Variants of a nanobody against a YgiT-type zinc finger domain protein

The surface that this nanobody covered on its target, the YgiT-type zinc finger domain protein of Corynebacterium durum, had two parts. One was a helical face where acidic side chains lay among small hydrophobic patches, and the other was a neighbouring stretch of strands and loops with exposed backbone. All the structures were computer models, and every effect on binding was predicted from them rather than measured.

Target sequence: MSDSSVIIVDLDVRGEREITRLADALKRWLHQQELTADIDTGRRVFTPNANCSTIAVCPRCSNKVSDWVDIANDTLTAWVEYRGEDGVSCPHCAHTSRVSEWAWRDGEPWALGELAITFHNPEHSITGSFLSRLQKQLDGHELKVIHSHL

Starting nanobody sequence: QVQLVESGGGLVQAGGSLRLSCAASGFTGIYLSMGWYRQAPGKQRELVAAITSSGRTRYGDSVKGRFTISRGNAKNTVYLQMNSLSVEDTAVYYCARLELTRRGPGIHDLYYYWGQGTQVTVSS

Residues were numbered sequentially along each chain, not by an antibody scheme. At the start, the binder's CDR2 lay against target Asp70, Asn73 and Asp74, while its long CDR3 reached from Glu81 on the helical face across to Val45, Thr47 and Ser148 of the target. Each round made one substitution in the best design so far.

The first round changed Tyr112 to Phe in CDR3, and predicted binding was reduced. The tyrosine had rested against target Glu81 and hydrogen-bonded to it. Phenylalanine lacks the hydroxyl needed for that bond, a plausible cause, but the variant could not be placed reliably on the target, so its contacts remained uncertain. The starting design was kept.

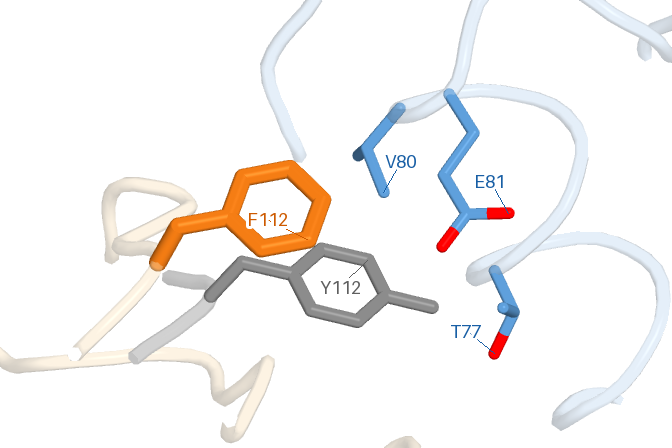
Tyr112 to Phe, with the old side chain in gray, the new one in orange, and target Thr77, Val80 and Glu81 in blue. Here and below, any dashes link polar atoms that lie close in one sampled model; the text follows the consensus of the predictions, so the two can differ.

Changing His108 to Tyr, also in CDR3, was predicted to be helpful. Like the histidine, the tyrosine lay against target Thr47 and Ala50, but its backbone now also hydrogen-bonded to the backbone of target Val45, while binder Leu110 lost contact with that valine. The larger ring may have seated the loop better for pairing with the target strand. Tyr108 was carried forward.

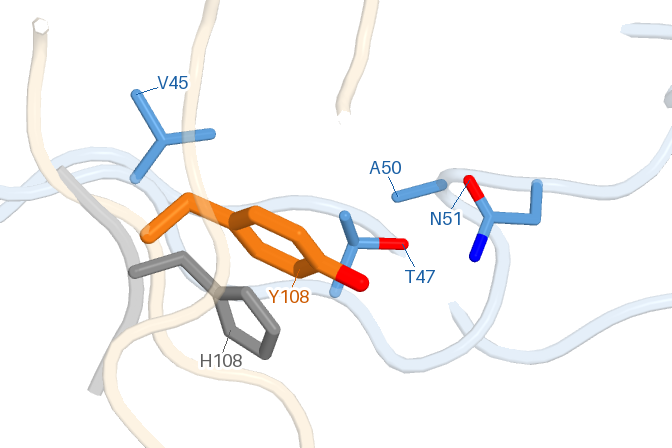
His108 to Tyr near target Val45, Thr47, Ala50 and Asn51, with the old binder laid onto the new pose.

With the next substitution, Leu110 to Pro, predicted binding was greatly improved. The leucine had touched target Val80 and Glu81, whereas the proline touched only Val80, and the gains appeared elsewhere. Binder Leu32 settled against target Leu76 and Thr77, and binder Thr52 formed a hydrogen bond to target Asp74, although binder Ser54 and Leu98 stopped resting on target Asp70 and Thr77, respectively. Proline restricts the backbone, and it probably held CDR3 in a shape that let the other loops fit the helical face. The design with Tyr108 and Pro110 became the best so far.

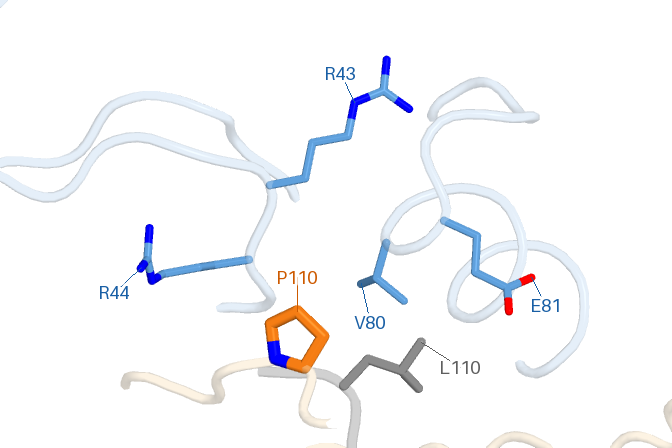
Leu110 to Pro, shown with target Arg43, Arg44, Val80 and Glu81.

In CDR1, Leu32 to Ile was expected to hurt badly. Leucine had covered target Leu76 and Thr77 while its backbone hydrogen-bonded to target Asn73; isoleucine merely grazed Asn73. The hydrogen bonds from binder Thr52 to target Asp74 and from binder Arg102 to the backbone of target Pro48 also disappeared. The two side chains are equal in size, so branching closer to the backbone was the likely problem. Leu32 stayed.

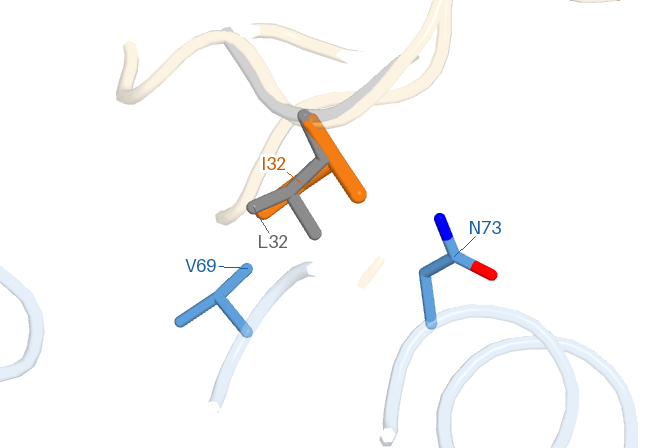
Leu32 to Ile beside target Val69 and Asn73, with the old binder superimposed on the new pose.

Ser53 to His, in CDR2, left predicted binding essentially unchanged. The serine's hydrogen bond to target Asn73 gave way to a backbone hydrogen bond and packing against the same residue. Binder Ser54 gained a backbone bond to that asparagine as binder Leu32 lost one. This looked like an even exchange, and the best design so far kept its serine.

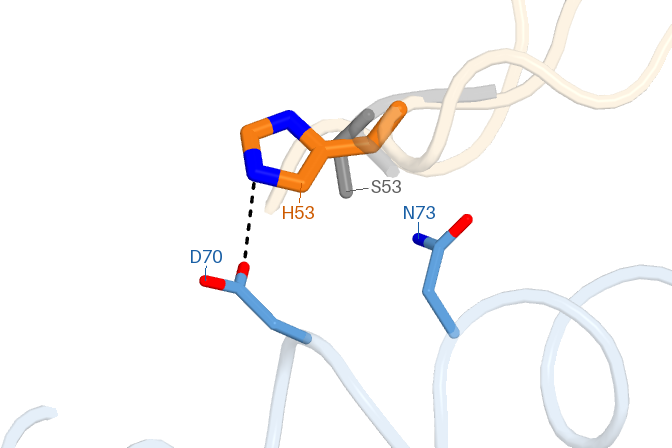
Ser53 to His, shown with target Asp70 and Asn73.

The sixth round changed Pro105 to Phe in CDR3, and the variant was predicted to bind far worse. Proline had sat against target Ser5 and Leu150, but phenylalanine found no stable contact. The binder shifted, separating its Leu32 from target Thr77 and breaking the hydrogen bonds from its Thr52 and Ser54 to target Asp74. A compact ring that shaped the loop seemed more useful here than a larger hydrophobic surface, and the substitution was dropped.

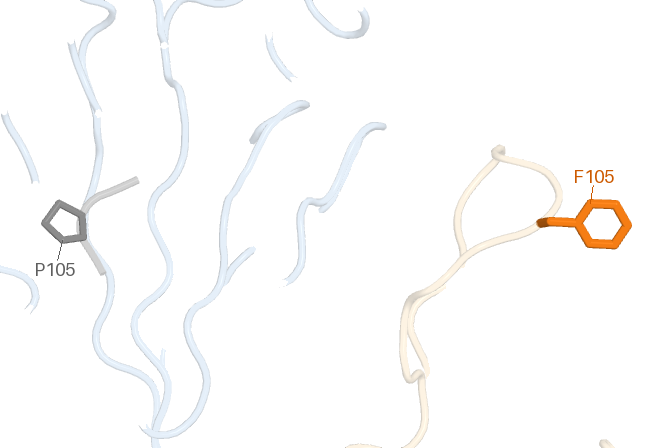
Pro105 to Phe, with the old binder laid onto the new pose and no target residue close enough to be drawn.

Back in CDR2, Arg58 to Lys was predicted to be harmful. In the best design so far, the arginine formed a salt bridge with target Glu81 and lay against target Arg83 despite their like charges, as flat guanidinium groups can. Lysine stayed near that positive charge but had neither the bridge nor the packing to offset it. Binder Thr52 and Ser54 also lost their bonds to target Asp74, and new contacts, including binder Ile30 on target Trp110, apparently did not compensate. Arg58 was retained.

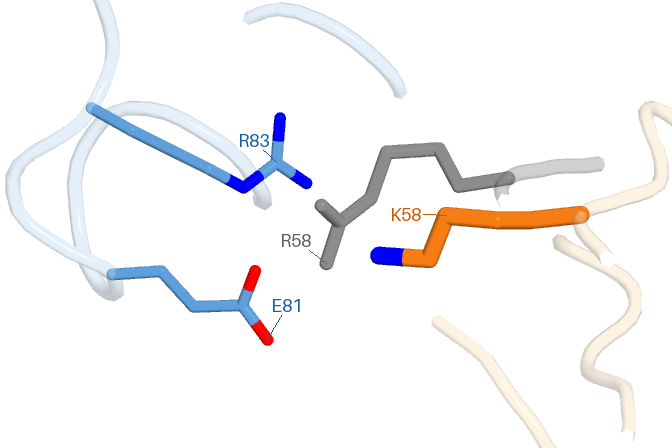
Arg58 to Lys, shown with target Glu81 and Arg83.

Predicted binding was sharply reduced by Gly106 to Ile in CDR3. The glycine backbone had hydrogen-bonded to target Ser148 and to the backbone of target Thr47. Isoleucine kept the Thr47 bond and added packing against target Ile7, Thr47, Pro48 and Ile146, but lost the Ser148 bond. Binder Ile30, Leu32 and Arg102 also lost their links to target Ala50, Asn73 and Pro48, respectively. Making room for a branched side chain probably disturbed the wider fit, and glycine stayed.

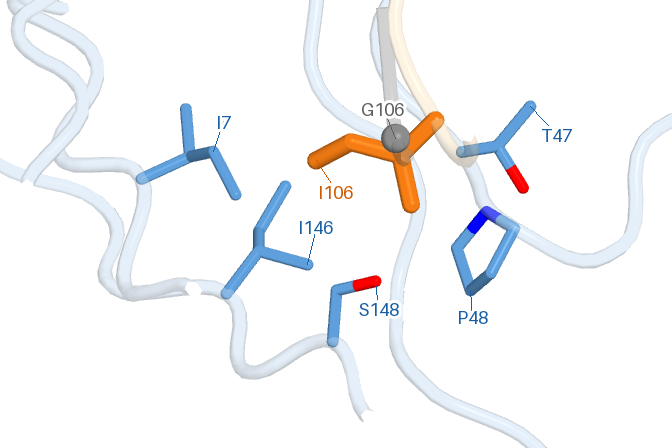
Gly106 to Ile among target Ile7, Thr47, Pro48, Ile146 and Ser148.

At the same position, Gly106 to Arg was expected to hurt, though less severely. Arginine spread over much the same patch, reached target Glu108 and hydrogen-bonded to the backbone of target His147. Again the bond to target Thr47 survived and the one to Ser148 did not, and binder Ile30, Arg102 and Tyr108 each gave up contact. The added surface seemed not to repay what it displaced, so the variant was set aside.

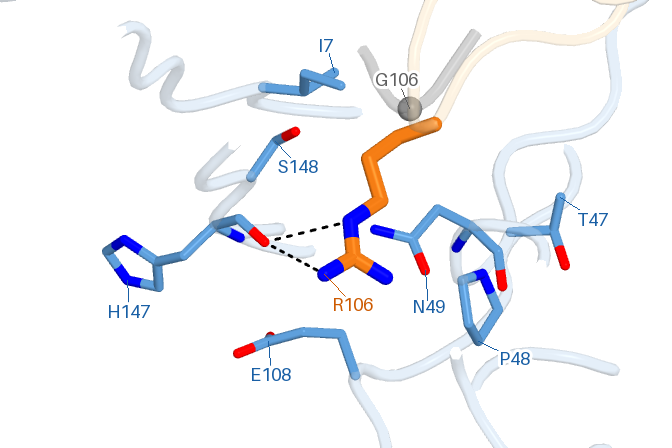
Gly106 to Arg, with target residues including Ile7, Thr47, Pro48, Glu108, His147 and Ser148.

Asp109 to Tyr, further along CDR3, was predicted to be harmless but no advantage. The aspartate's salt bridge with target Arg44 was replaced by packing on that arginine and a hydrogen bond to target Asp40. Meanwhile, binder Arg103 lost both its salt bridge with Asp40 and its unfavourable closeness to Arg44, and binder Pro105 traded target Leu150 for His120 and Ser148. Gains and losses apparently cancelled, and Asp109 remained.

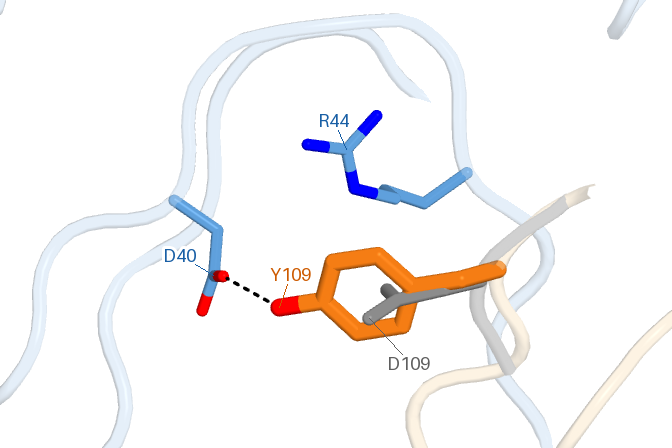
Asp109 to Tyr, shown with target Asp40 and Arg44.

The variant that changed Gly106 to Met was predicted to bind worse. Methionine lay across a broad target patch, covering Ser5 through Ile7, Thr47, Pro48 and Ile146 through Ser148. It preserved the backbone bond to Thr47, but the hydrogen bond to Ser148 was lost, as was the one from binder Tyr108 to the backbone of target Ala50. As with isoleucine and arginine, a close backbone fit seemed to matter more than extra packing. Glycine was kept.

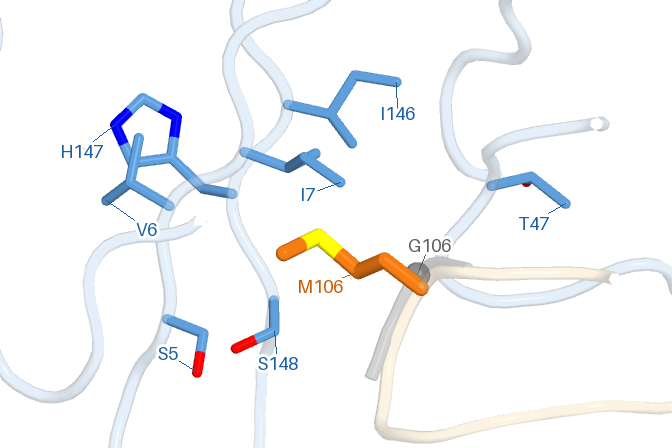
Gly106 to Met, with target residues including Ser5, Ile7, Thr47, Ile146 and Ser148.

The twelfth round changed Arg58 to Met, which was predicted to be very harmful. Methionine is long but uncharged, and it held on to neither target Glu81 nor Arg83. Binder Thr52, Ser54 and Arg56 all lost contacts with target Asp74, while binder Ile30 picked up target Val69 and Trp110 and binder Ser53 bonded to target Asp70. This suggested that the arginine, which was retained, helped keep CDR2 in register along the helical face.

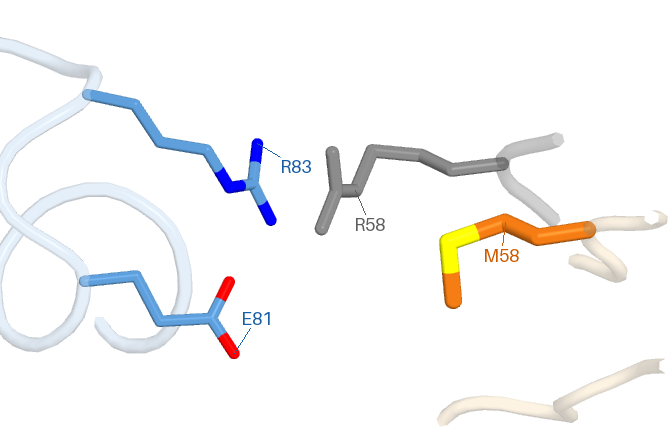
Arg58 to Met, shown with target Glu81 and Arg83.

Reversing the charge with Arg58 to Glu also reduced predicted binding. Glutamate might have paired with target Arg83, but it made no lasting contact, and the neighbouring contacts rearranged as they had with methionine. The contacts did not explain why glutamate cost less than methionine. Since lysine had also fallen short, the position appeared to need the guanidinium group itself, and arginine stayed.

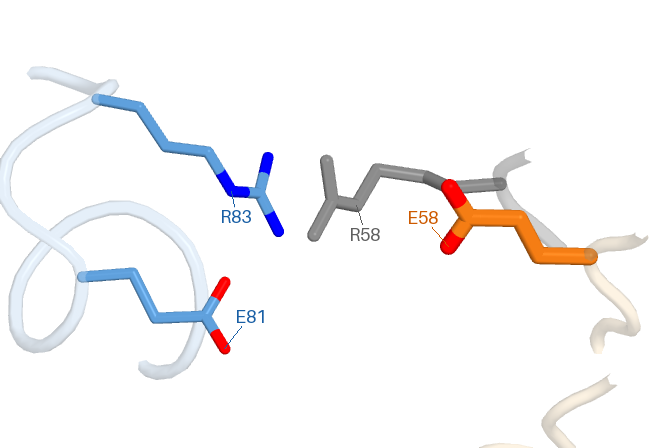
Arg58 to Glu, shown with target Glu81 and Arg83.

Near the base of CDR3, Leu98 to Trp gave a design predicted to bind much worse. Leucine had fitted against target Val80 and Glu81, whereas tryptophan touched only Glu81. Binder Arg58 lost its salt bridge to that glutamate, and binder Leu32 and Thr52 lost their hold on target Leu76 and Asp74, respectively. The indole was probably too bulky to let the binder sit closely on the helical face, and it was not carried forward.

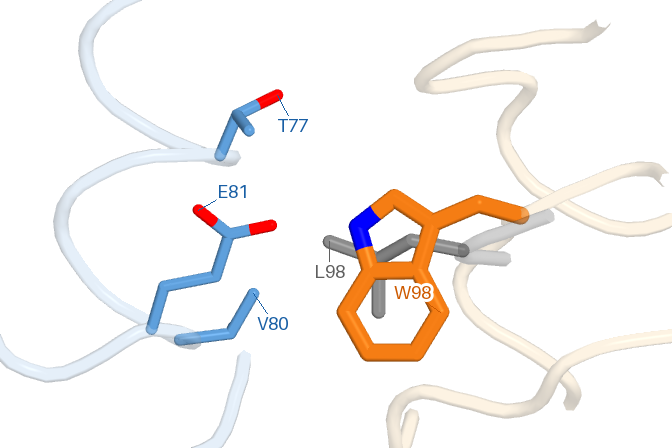
Leu98 to Trp beside target Thr77, Val80 and Glu81.

Tyr108 to Asp was expected to hurt a great deal. Aspartate kept the backbone pairing with target Val45 and hydrogen-bonded to target Thr47. However, it gave up the ring's packing on target Val45, Thr47 and Ala50 and the bond to the Ala50 backbone, and binder Ile30 also left that alanine. Together with the histidine comparison, this pointed to a preference for a large aromatic side chain. Tyr108 remained.

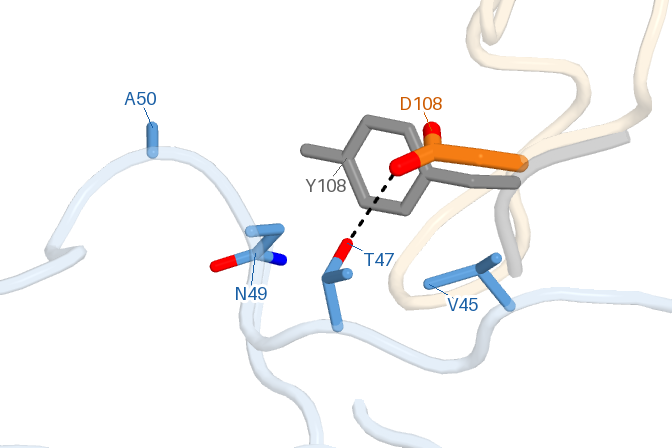
Tyr108 to Asp, shown with target Val45, Thr47, Asn49 and Ala50.

Changing Arg102 to Tyr in CDR3 was predicted to be harmful. Arginine had hydrogen-bonded to the backbone of target Pro48, while tyrosine only brushed target Leu150. Further along the loop, binder Ile107 moved from target Phe46 to Thr118, and binder Tyr108 lost its backbone pairing and packing with target Val45. The arginine may have tethered the loop beside the strand, and it was kept.

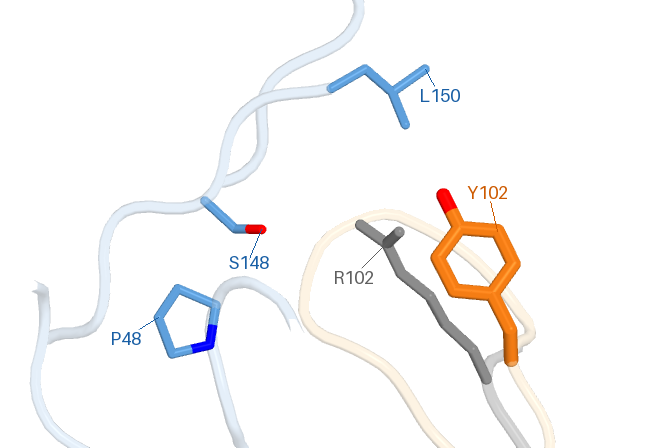
Arg102 to Tyr, shown with target Pro48, Ser148 and Leu150.

The best design of the series carried His108 to Tyr and Leu110 to Pro. It was predicted to bind far better than the starting nanobody, and its interface was modelled with confidence.

Final nanobody sequence: QVQLVESGGGLVQAGGSLRLSCAASGFTGIYLSMGWYRQAPGKQRELVAAITSSGRTRYGDSVKGRFTISRGNAKNTVYLQMNSLSVEDTAVYYCARLELTRRGPGIYDPYYYWGQGTQVTVSS

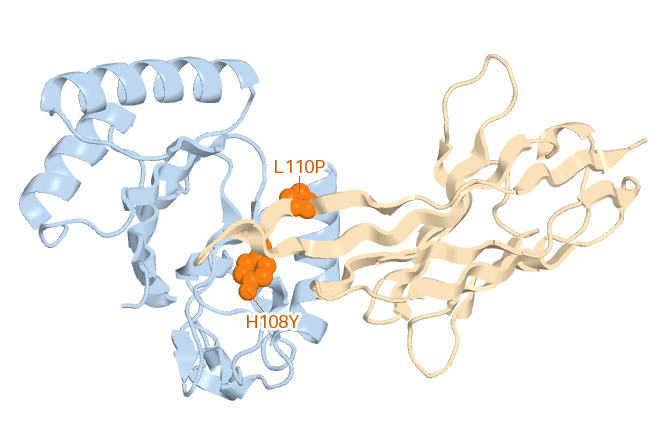
The whole final complex, with the target in pale blue, the binder in pale orange and the changed side chains, Tyr108 and Pro110, as orange spheres.

On the target's helical face, the predictions favoured a binder with leucines at 32 and 98 to cover the surface around target Leu76, Thr77 and Val80. They also favoured binder Arg58 and Tyr112 as partners for target Glu81. Small hydroxyl side chains at binder positions 52 and 54 bonded to target Asp74, and many of the poorer variants lost one or both of those bonds.

Along the strands and loops, the predictions favoured a CDR3 that lay close to the target's backbone, with arginine at 102, glycine at 106, tyrosine at 108 and prolines at 105 and 110, probably to hold its shape. Binder positions 53 and 109 each accepted a ring without predicted gain. The changes to avoid were bulk at 98 or 105, a side chain at 106, branching near the backbone at 32, and loss of the arginine at 58 or 102, the ring at 108 or the hydroxyl at 112. In these models, extra local contact did not pay when it came at the expense of hydrogen bonds across the rest of the interface.